# Editing a nanobody against the protease Prp

The starting design was a 114-residue nanobody (VHH) modelled against strands and neighbouring loops of the ribosomal processing cysteine protease Prp from Porcincola intestinalis.

Target sequence: MIRIQLYKSGDDFLGFECKGHAGAGDGEYDLICNSVSVLTINTANAIESLTETAFSEEEKPEGGYLKVVLSSPKDHDAQLLMRAMVLGLEQIAGNYPDYIRIQKREVNP

Starting nanobody: QVQLVETGGGLVQPGGSLRLSCTASGFRFHMSVMTWYRQAPGKQRELVAVIDAGGGSTNYTDSVRGRFTISRDNTKNMVYLQMNSLKPEDTAVYYCNVNFDESWGQGTQVTVSS

Folding the sequences together gives this model.
């Protein structure tokens, strides 16, 4: 099971934590893991290359873990990239509910 | 490894003030979002205040808005919580936290009692 936590403040995404997206030798599961990995990694790379927004990033050596927290939520372009990632992840979760779970966590009161 | 040490707690009368400090190490502090949480006896831990990496954006839970101020000093790797007009309902263990992580330090006890 791939588990994704989205850190939100109202309509803004502040970051995410993705775990369990390392393949296990199951053909369909491995394809979904690769899709999630590409979406999340590309989003981090795009924020770094295309915007001025800094972020904290955490990976684990064993793989299948990525955490990204934006240093500030204020940049419109970083928010657009985050929303694009979430759109793709939600479409995957809608098609494969047995493989992926998305949870939204409000982190501003 | 990430280390957060909270200090500045104590016993204070209603209407009084305290300033909490959090000393941070083991991570890139200047890039990190910092928060204060509190946990009162018999209650779940709740978010109190949040500050972005640059210190330009802050937010507060409604019960402390206007009384508490979160701030940071990126040159000293410190986060602060200035607590004014303290009420008995503010009695709790206070914790600082980095990037919404699920690990917690020891915290610092704040007790507001007459």
């Amino acid at each position: 099971m791939i588990r994704i936590q989205l850190y939100k403040s109202g309509d803004d995404f502040l970051g995410f934590e993705c775990k369990g997206h390392a393949g296990a030798g199951d053909g369909e599961y491995d394809l979904i893991c690769n899709s999630v990995s590409v979406l999340t990694i590309n989003t981090a790379n795009a924020i770094e290359s295309l915007t001025e927004t800094a972020f904290s990033e955490e990976e684990k050596p064993e793989g299948g873990y990525l955490k990204v927290v934006l240093s500030s939520p204020k940049d419109h372009d970083a928010q657009l990239l985050m929303r694009a990632m979430v759109l793709g992840l939600e479409q995957i979760a809608g098609n494969y509910p047995d493989y992926i779970r998305i949870q939204k966590r409000e982190v501003n009161p | 490894q990430v280390q957060l040490v909270e200090t500045g707690g104590g016993l204070v009368q209603p209407g009084g003030s305290l300033r909490l400090s959090c000393t941070a190490s083991g991570f890139r502090f200047h890039m990190s979002v910092m928060t204060w949480y509190r946990q009162a006896p018999g209650k779940q831990r709740e978010l109190v205040a949040v500050i972005d990496a640059g210190g330009g954006s802050t937010n507060y839970t409604d019960s402390v808005r206007g009384r508490f101020t979160i701030s940071r000093d990126n040159t000293k790797n410190m986060v602060y919580l200035q607590m004014n007009s303290l009420k008995p309902e503010d009695t709790a263990v206070y914790y600082c936290n980095v990037n919404f992580d699920e690990s917690w330090g020891q915290g610092t006890q704040v007790t507001v009692s007459s």

All structures were computed, and every verdict on binding came from a predicted score for the interface, with nothing measured. Numbering is sequential along each chain and follows no antibody scheme.

In the binder's CDR3, Phe100 lay against target Tyr7, Leu14, Val69 and Val107, flanked by Asn99 at target Ser56 and Asp101 at target Lys67. Met31 and Val33 of CDR1 and Ala53 of CDR2 gathered around target Ser71, while CDR2 also reached target Ser72 and Lys74. Framework residues Leu47 and Thr61 rested on the target's C-terminal end.

## Asp52Asn + Asn99Pro

Binder Asp52 hydrogen-bonded to target Ser72, while Asn99 bonded to target Ser56 and Lys67 and lay against Val69. The variant with asparagine at 52 and proline at 99 was strongly disfavored by the calculation, and no reliable pose emerged. Proline removes a backbone NH and may have distorted CDR3, but the two edits were not separated.

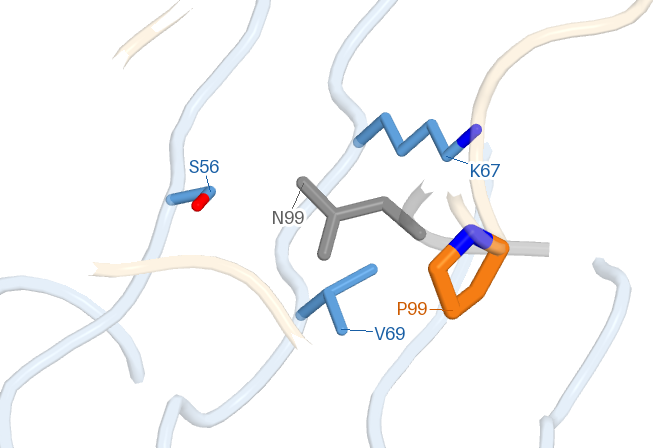
Asn99Pro overlaid on the earlier pose, with the old side chain gray, the new one orange, and target Ser56, Lys67 and Val69 blue. In every panel, a dashed line is a polar contact in that particular model; the description keeps to bonds found in a majority of the models.

## Val50Ile

Val50 in CDR2, which only grazed target Asn108, was lengthened to isoleucine. Predicted affinity increased, making this the best design so far. Ile50 lightly touched target Leu14, Val107 and Pro109, and binder Glu102 came near the like-charged target Glu17. The extra carbon may have improved the nonpolar fit, though such faint contacts are a thin explanation.

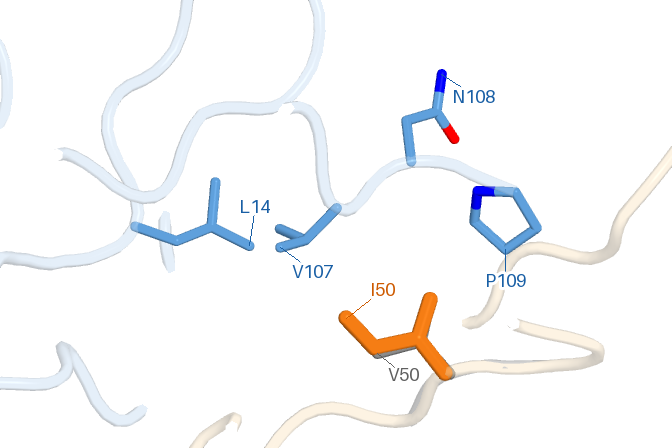
Val50Ile beside target Leu14, Val107, Asn108 and Pro109.

## Met31Lys

Lysine replaced Met31 in CDR1, which made backbone hydrogen bonds with target Ser56 and Ser71. The variant was inferior by the score and was set aside. Lys31 kept both bonds, so the contacts did not explain the decline.

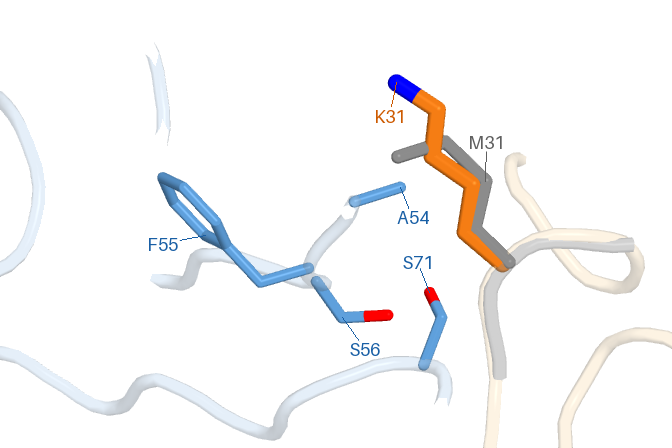
Met31Lys with target Ala54, Phe55, Ser56 and Ser71.

## Asp101Ser

Binder Asp101 formed a salt bridge with target Lys67 but also sat near the acidic target Glu58. Changing it to serine was predicted to be harmful. Ser101 hardly reached Lys67, and binder Glu102 was no longer close to target Glu17. Losing the salt bridge apparently outweighed any relief from repulsion.

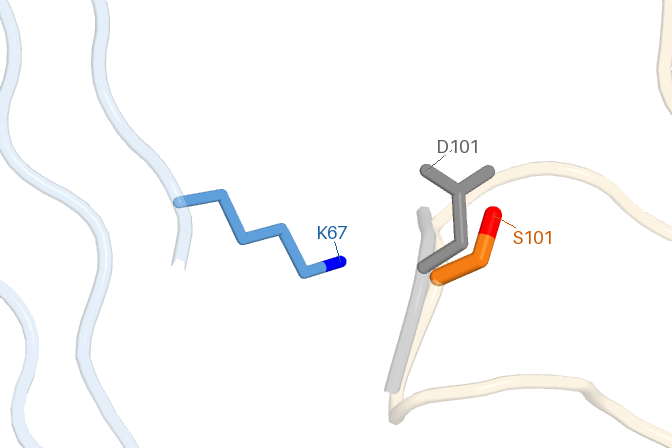
Asp101Ser next to target Lys67.

## Met31Lys + Ala53Phe

Lysine at 31 returned, paired with phenylalanine at 53 in CDR2. Met31 had its backbone bonds to target Ser56 and Ser71, and Ala53 touched Ser71 and shared a main-chain hydrogen bond with it. The calculation favored the pair, and both edits were carried forward with Ile50.

Phe53 kept a backbone bond to Ser71 and spread across target Ala54, Phe55, Ser56, Leu70 and Ser71. Lys31 only skimmed the target, binder Asp52 lost its hold on target Ser72, and binder Asn59 lost a hydrogen bond to target Asn108. Since Met31Lys alone had been disfavored, the gain probably came from the ring covering surface that alanine could not reach.

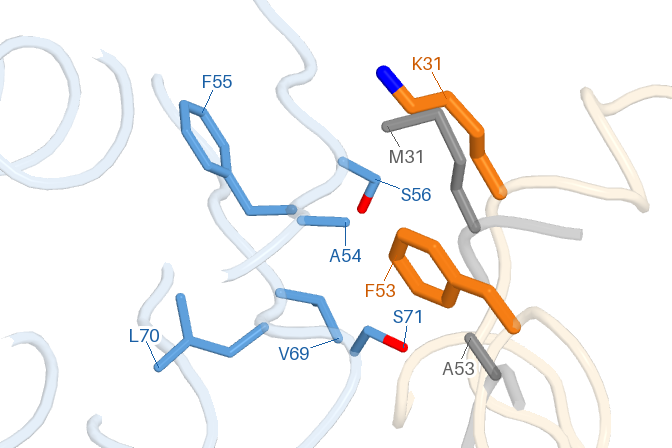
Ala53Phe and Met31Lys with target Ala54, Phe55, Ser56, Val69, Leu70 and Ser71.

## Ser57Glu + Phe100Gln

Binder Ser57, just touching target Lys74, became glutamate. Glutamine replaced Phe100, which sat on target Tyr7, Leu14, Val69 and Val107 and made a backbone bond to Arg105. Predicted affinity decreased sharply, and the nanobody could not be placed with confidence. A polar amide would plausibly suit that hydrophobic patch poorly, although this variant could not assign the loss to either edit.

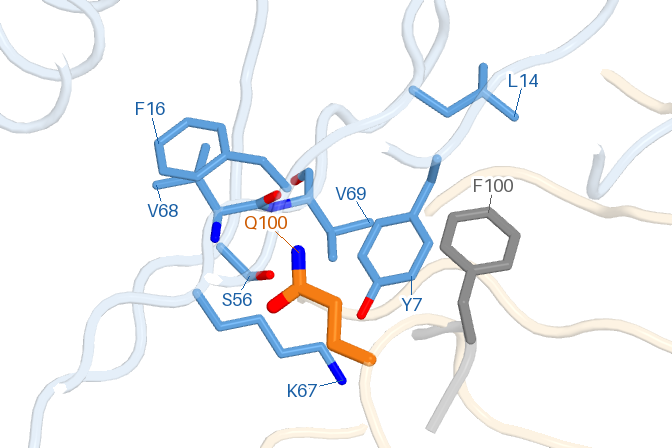
Phe100Gln overlaid on the earlier pose, near target Tyr7, Leu14, Phe16 and Val69.

## Lys31Tyr + Ile50Arg + Phe53Leu

Tyrosine, arginine and leucine went in at binder positions 31, 50 and 53. Lys31 had brushed target Phe55 and Ser56, Ile50 by now had no lasting contact, and Phe53 covered the surface around target Phe55 and Leu70. The combination was far inferior by the score and gave no dependable pose. A charge at 50 or the missing ring at 53 could have been responsible, and the tyrosine could not be excluded.

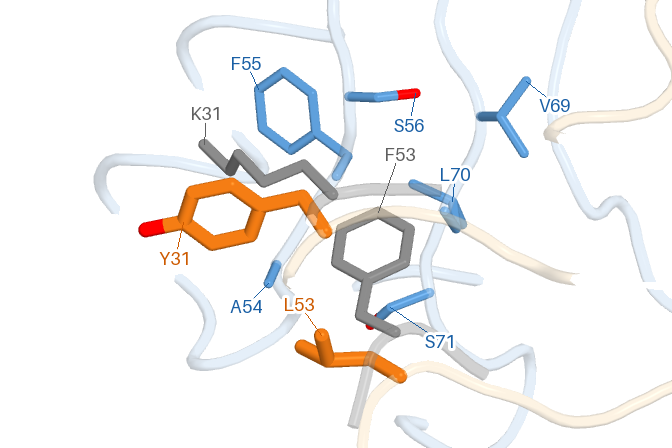
Phe53Leu and Lys31Tyr near target Ala54, Phe55, Ser56, Leu70 and Ser71.

## Ile50Val + Phe53Tyr + Glu102Tyr

This variant restored valine at 50 and put tyrosines at 53 and 102. Binder Ile50 had no regular partner, Phe53 lay on target Ala54 to Ser56, Leu70 and Ser71, and Glu102 grazed target Gln5. The edits were predicted to be very harmful, leaving the binding geometry uncertain. A hydroxyl at 53 may have been hard to accommodate, but it arrived with the reversal of an earlier gain and a new ring in CDR3.

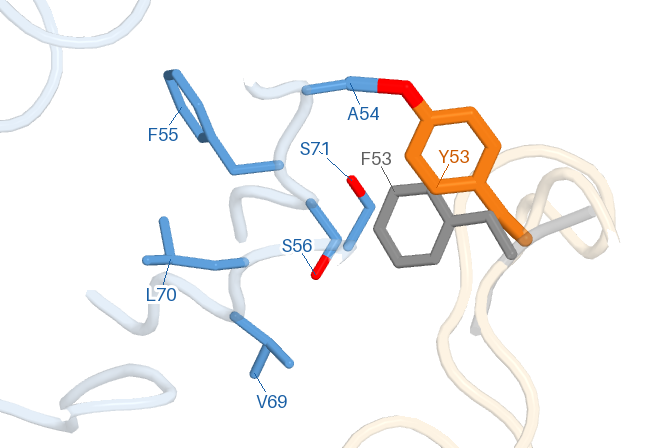
Phe53Tyr with target Ala54, Phe55, Ser56, Val69, Leu70 and Ser71.

## Ile50Ala

Binder Ile50, without a persistent target contact, was trimmed to alanine. The calculation disfavored the change, so isoleucine stayed. Ala50 also lacked a stable contact, though binder Glu102 gained a hydrogen bond to target Gln5. With isoleucine ahead of both valine and alanine, its bulk may have supported the neighbouring binder loops.

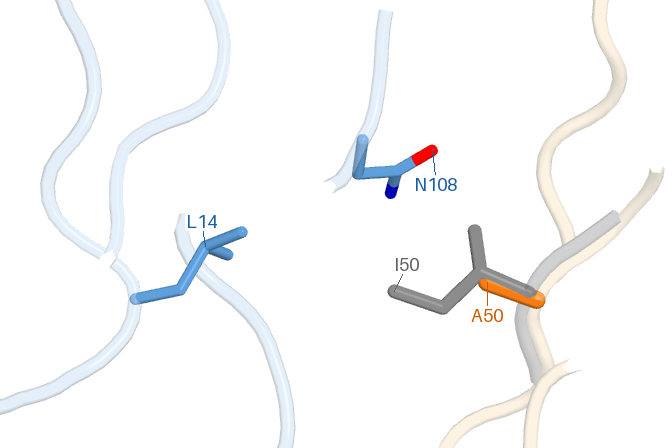
Ile50Ala with target Leu14 and Asn108.

## Ser57Thr

Threonine replaced Ser57 in CDR2, at the edge of contact with target Lys74. Predicted affinity was essentially unchanged, and the edit was not kept. Thr57 rested more fully against Lys74, which suggested that a little extra packing there was worth little.

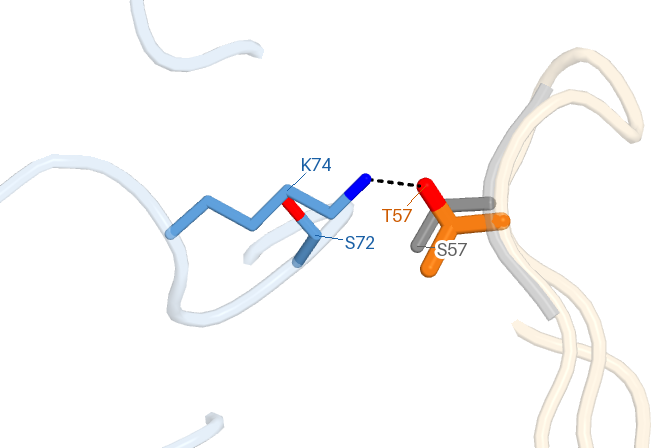
Ser57Thr beside target Ser72 and Lys74.

## Asp52Pro

Binder Asp52, now only brushing target Ser71, was changed to proline. The variant was far inferior by the score to the best design so far. Pro52 touched Ser71 just as lightly, but binder Val33 lost its packing against Ser71 and Phe53 came off target Leu70, while Lys31 gained a backbone bond to target Ser56. Position 52 probably helped shape CDR2 and place its neighbours.

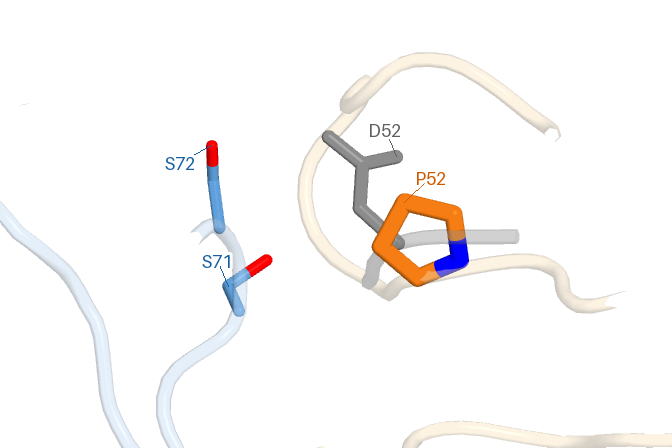
Asp52Pro with target Ser71 and Ser72.

## Phe100Val

Valine took the place of binder Phe100 on target Tyr7, Leu14, Val69 and Val107. This single edit was predicted to be very harmful, and no trustworthy pose was found. Hydrophobic character alone seemed insufficient, presumably because a short, branched side chain could not span the patch.

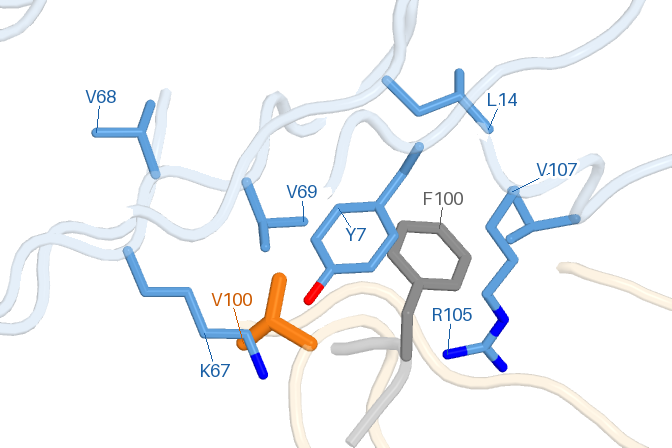
Phe100Val overlaid on the earlier pose, near target Tyr7, Leu14, Val69 and Val107.

## Ile50Leu + Asp52Ser + Asn99Gly

Leucine, serine and glycine replaced binder Ile50, Asp52 and Asn99. The first had no consistent contact, the second grazed target Ser71, and the third lay on target Val69 with a backbone bond to Lys67. The calculation strongly disfavored the set and did not settle on a pose. Glycine may have loosened CDR3 and given up the Val69 contact, but either CDR2 edit could also have contributed.

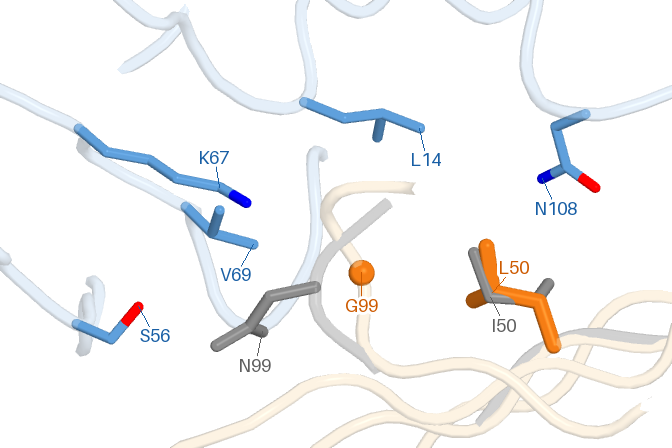
Asn99Gly and Ile50Leu overlaid on the earlier pose, with target Leu14, Ser56, Lys67, Val69 and Asn108.

## Asp52Leu

Binder Asp52, in marginal contact with target Ser71, became leucine. Predicted affinity decreased steeply. Leu52 packed against target Leu14 and Ser72, and binder Asn59 regained its bond to target Asn108. However, binder Val33 came off target Ser71, and Phe53 lost both its packing on target Ser56 and its backbone bond to Ser71. As with proline, the likely cost lay in disturbing the neighbours.

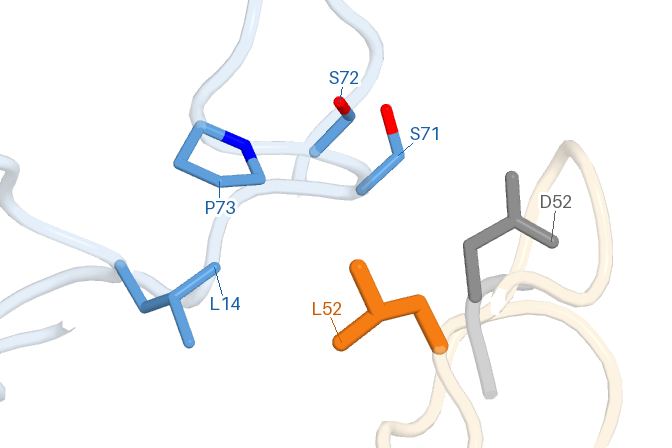
Asp52Leu among target Leu14, Ser71, Ser72 and Pro73.

## Phe100Glu

Glutamate was substituted for binder Phe100, whose ring covered the patch around target Leu14 and Val69. By the score, the result was greatly inferior, and it had no convincing pose. Burying a carboxylate on nonpolar surface is costly, which probably compounded the loss of the ring.

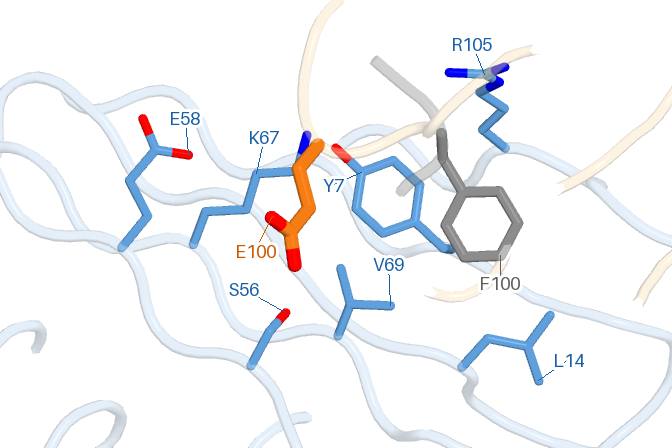
Phe100Glu overlaid on the earlier pose, near target Tyr7, Leu14, Lys67, Val69 and Arg105.

## Ser57Glu + Asn59Gln + Phe100Trp

Binder positions 57, 59 and 100 became glutamate, glutamine and tryptophan. Ser57 had grazed target Lys74, Asn59 had no lasting contact, and Phe100 occupied the hydrophobic patch. Together the edits were predicted to be helpful, and all three entered the best design so far.

Glu57 hydrogen-bonded to target Ser72 and lay along Lys74, forming a salt bridge. Trp100 kept the contacts with target Tyr7, Leu14, Val69 and Val107 and the backbone bond to Arg105, while Gln59 found no steady partner. The charge pair and the broader ring were both plausible sources of the gain, but neither was tested alone. Glu57's presence here also pointed to glutamine as the likelier problem in Ser57Glu + Phe100Gln.

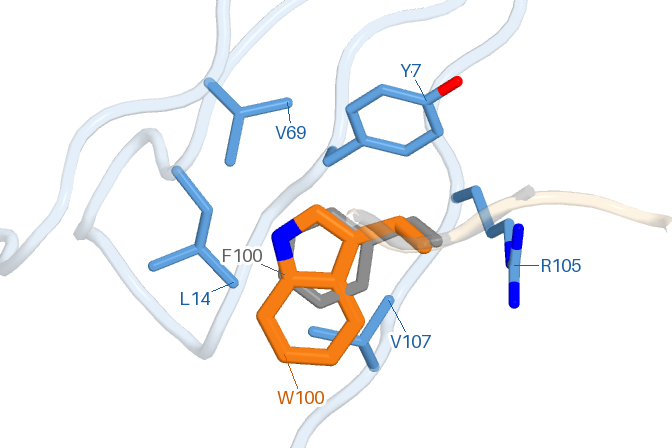
Phe100Trp with target Tyr7, Leu14, Val69, Arg105 and Val107.

## Trp100Val

Binder Trp100, lying across target Tyr7, Leu14, Val69 and Val107, was cut back to valine. The variant was heavily disfavored by the calculation and could not be placed reliably. This echoed Phe100Val and strengthened the inference that the patch called for a large aromatic face.

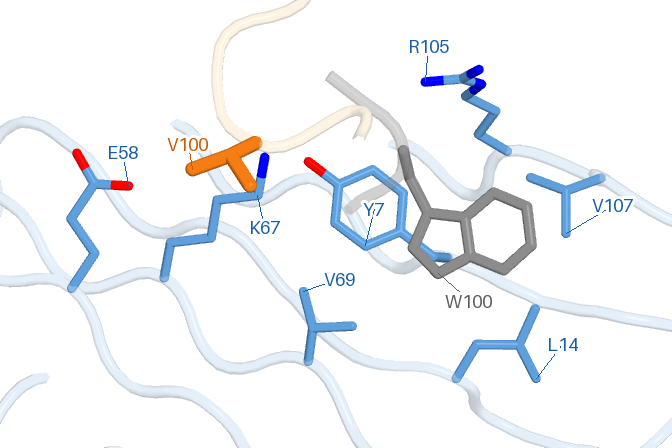
Trp100Val overlaid on the earlier pose, near target Tyr7, Leu14, Val69 and Val107.

## The final design and what the target wants

The best design overall carried Met31Lys + Val50Ile + Ala53Phe + Ser57Glu + Asn59Gln + Phe100Trp. It was far superior to the start by the score, and its interface was predicted with confidence.

Final nanobody: QVQLVETGGGLVQPGGSLRLSCTASGFRFHKSVMTWYRQAPGKQRELVAIIDFGGGETQYTDSVRGRFTISRDNTKNMVYLQMNSLKPEDTAVYYCNVNWDESWGQGTQVTVSS

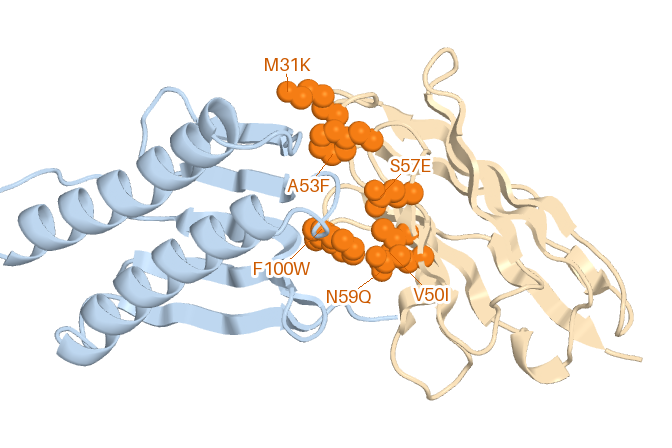
The final complex, with the target pale blue, the binder pale orange and side chains that differ from the start as orange spheres.

The predictions favored two aromatic anchors on the binder: tryptophan or phenylalanine at 100, over target Tyr7, Leu14, Val69 and Val107, and phenylalanine at 53, across target Ala54 to Ser56, Leu70 and Ser71. Binder Val33 and Asn99 added packing on target Val69. Acidic side chains met the target's lysines, Asp101 pairing with Lys67 and Glu57 with Lys74, though only the former was tested by a single edit.

The calculation also preferred isoleucine at 50 and aspartate at 52, despite their scant direct contact. Lys31, which ended up hydrogen-bonded to the backbone of target Phe55, and Gln59 came along without evidence of a benefit of their own. The predictions argued against small or polar side chains at 100, removing the charge at 101, shrinking 50, and placing proline or leucine at 52, where new contacts did not make up for those lost around Phe53.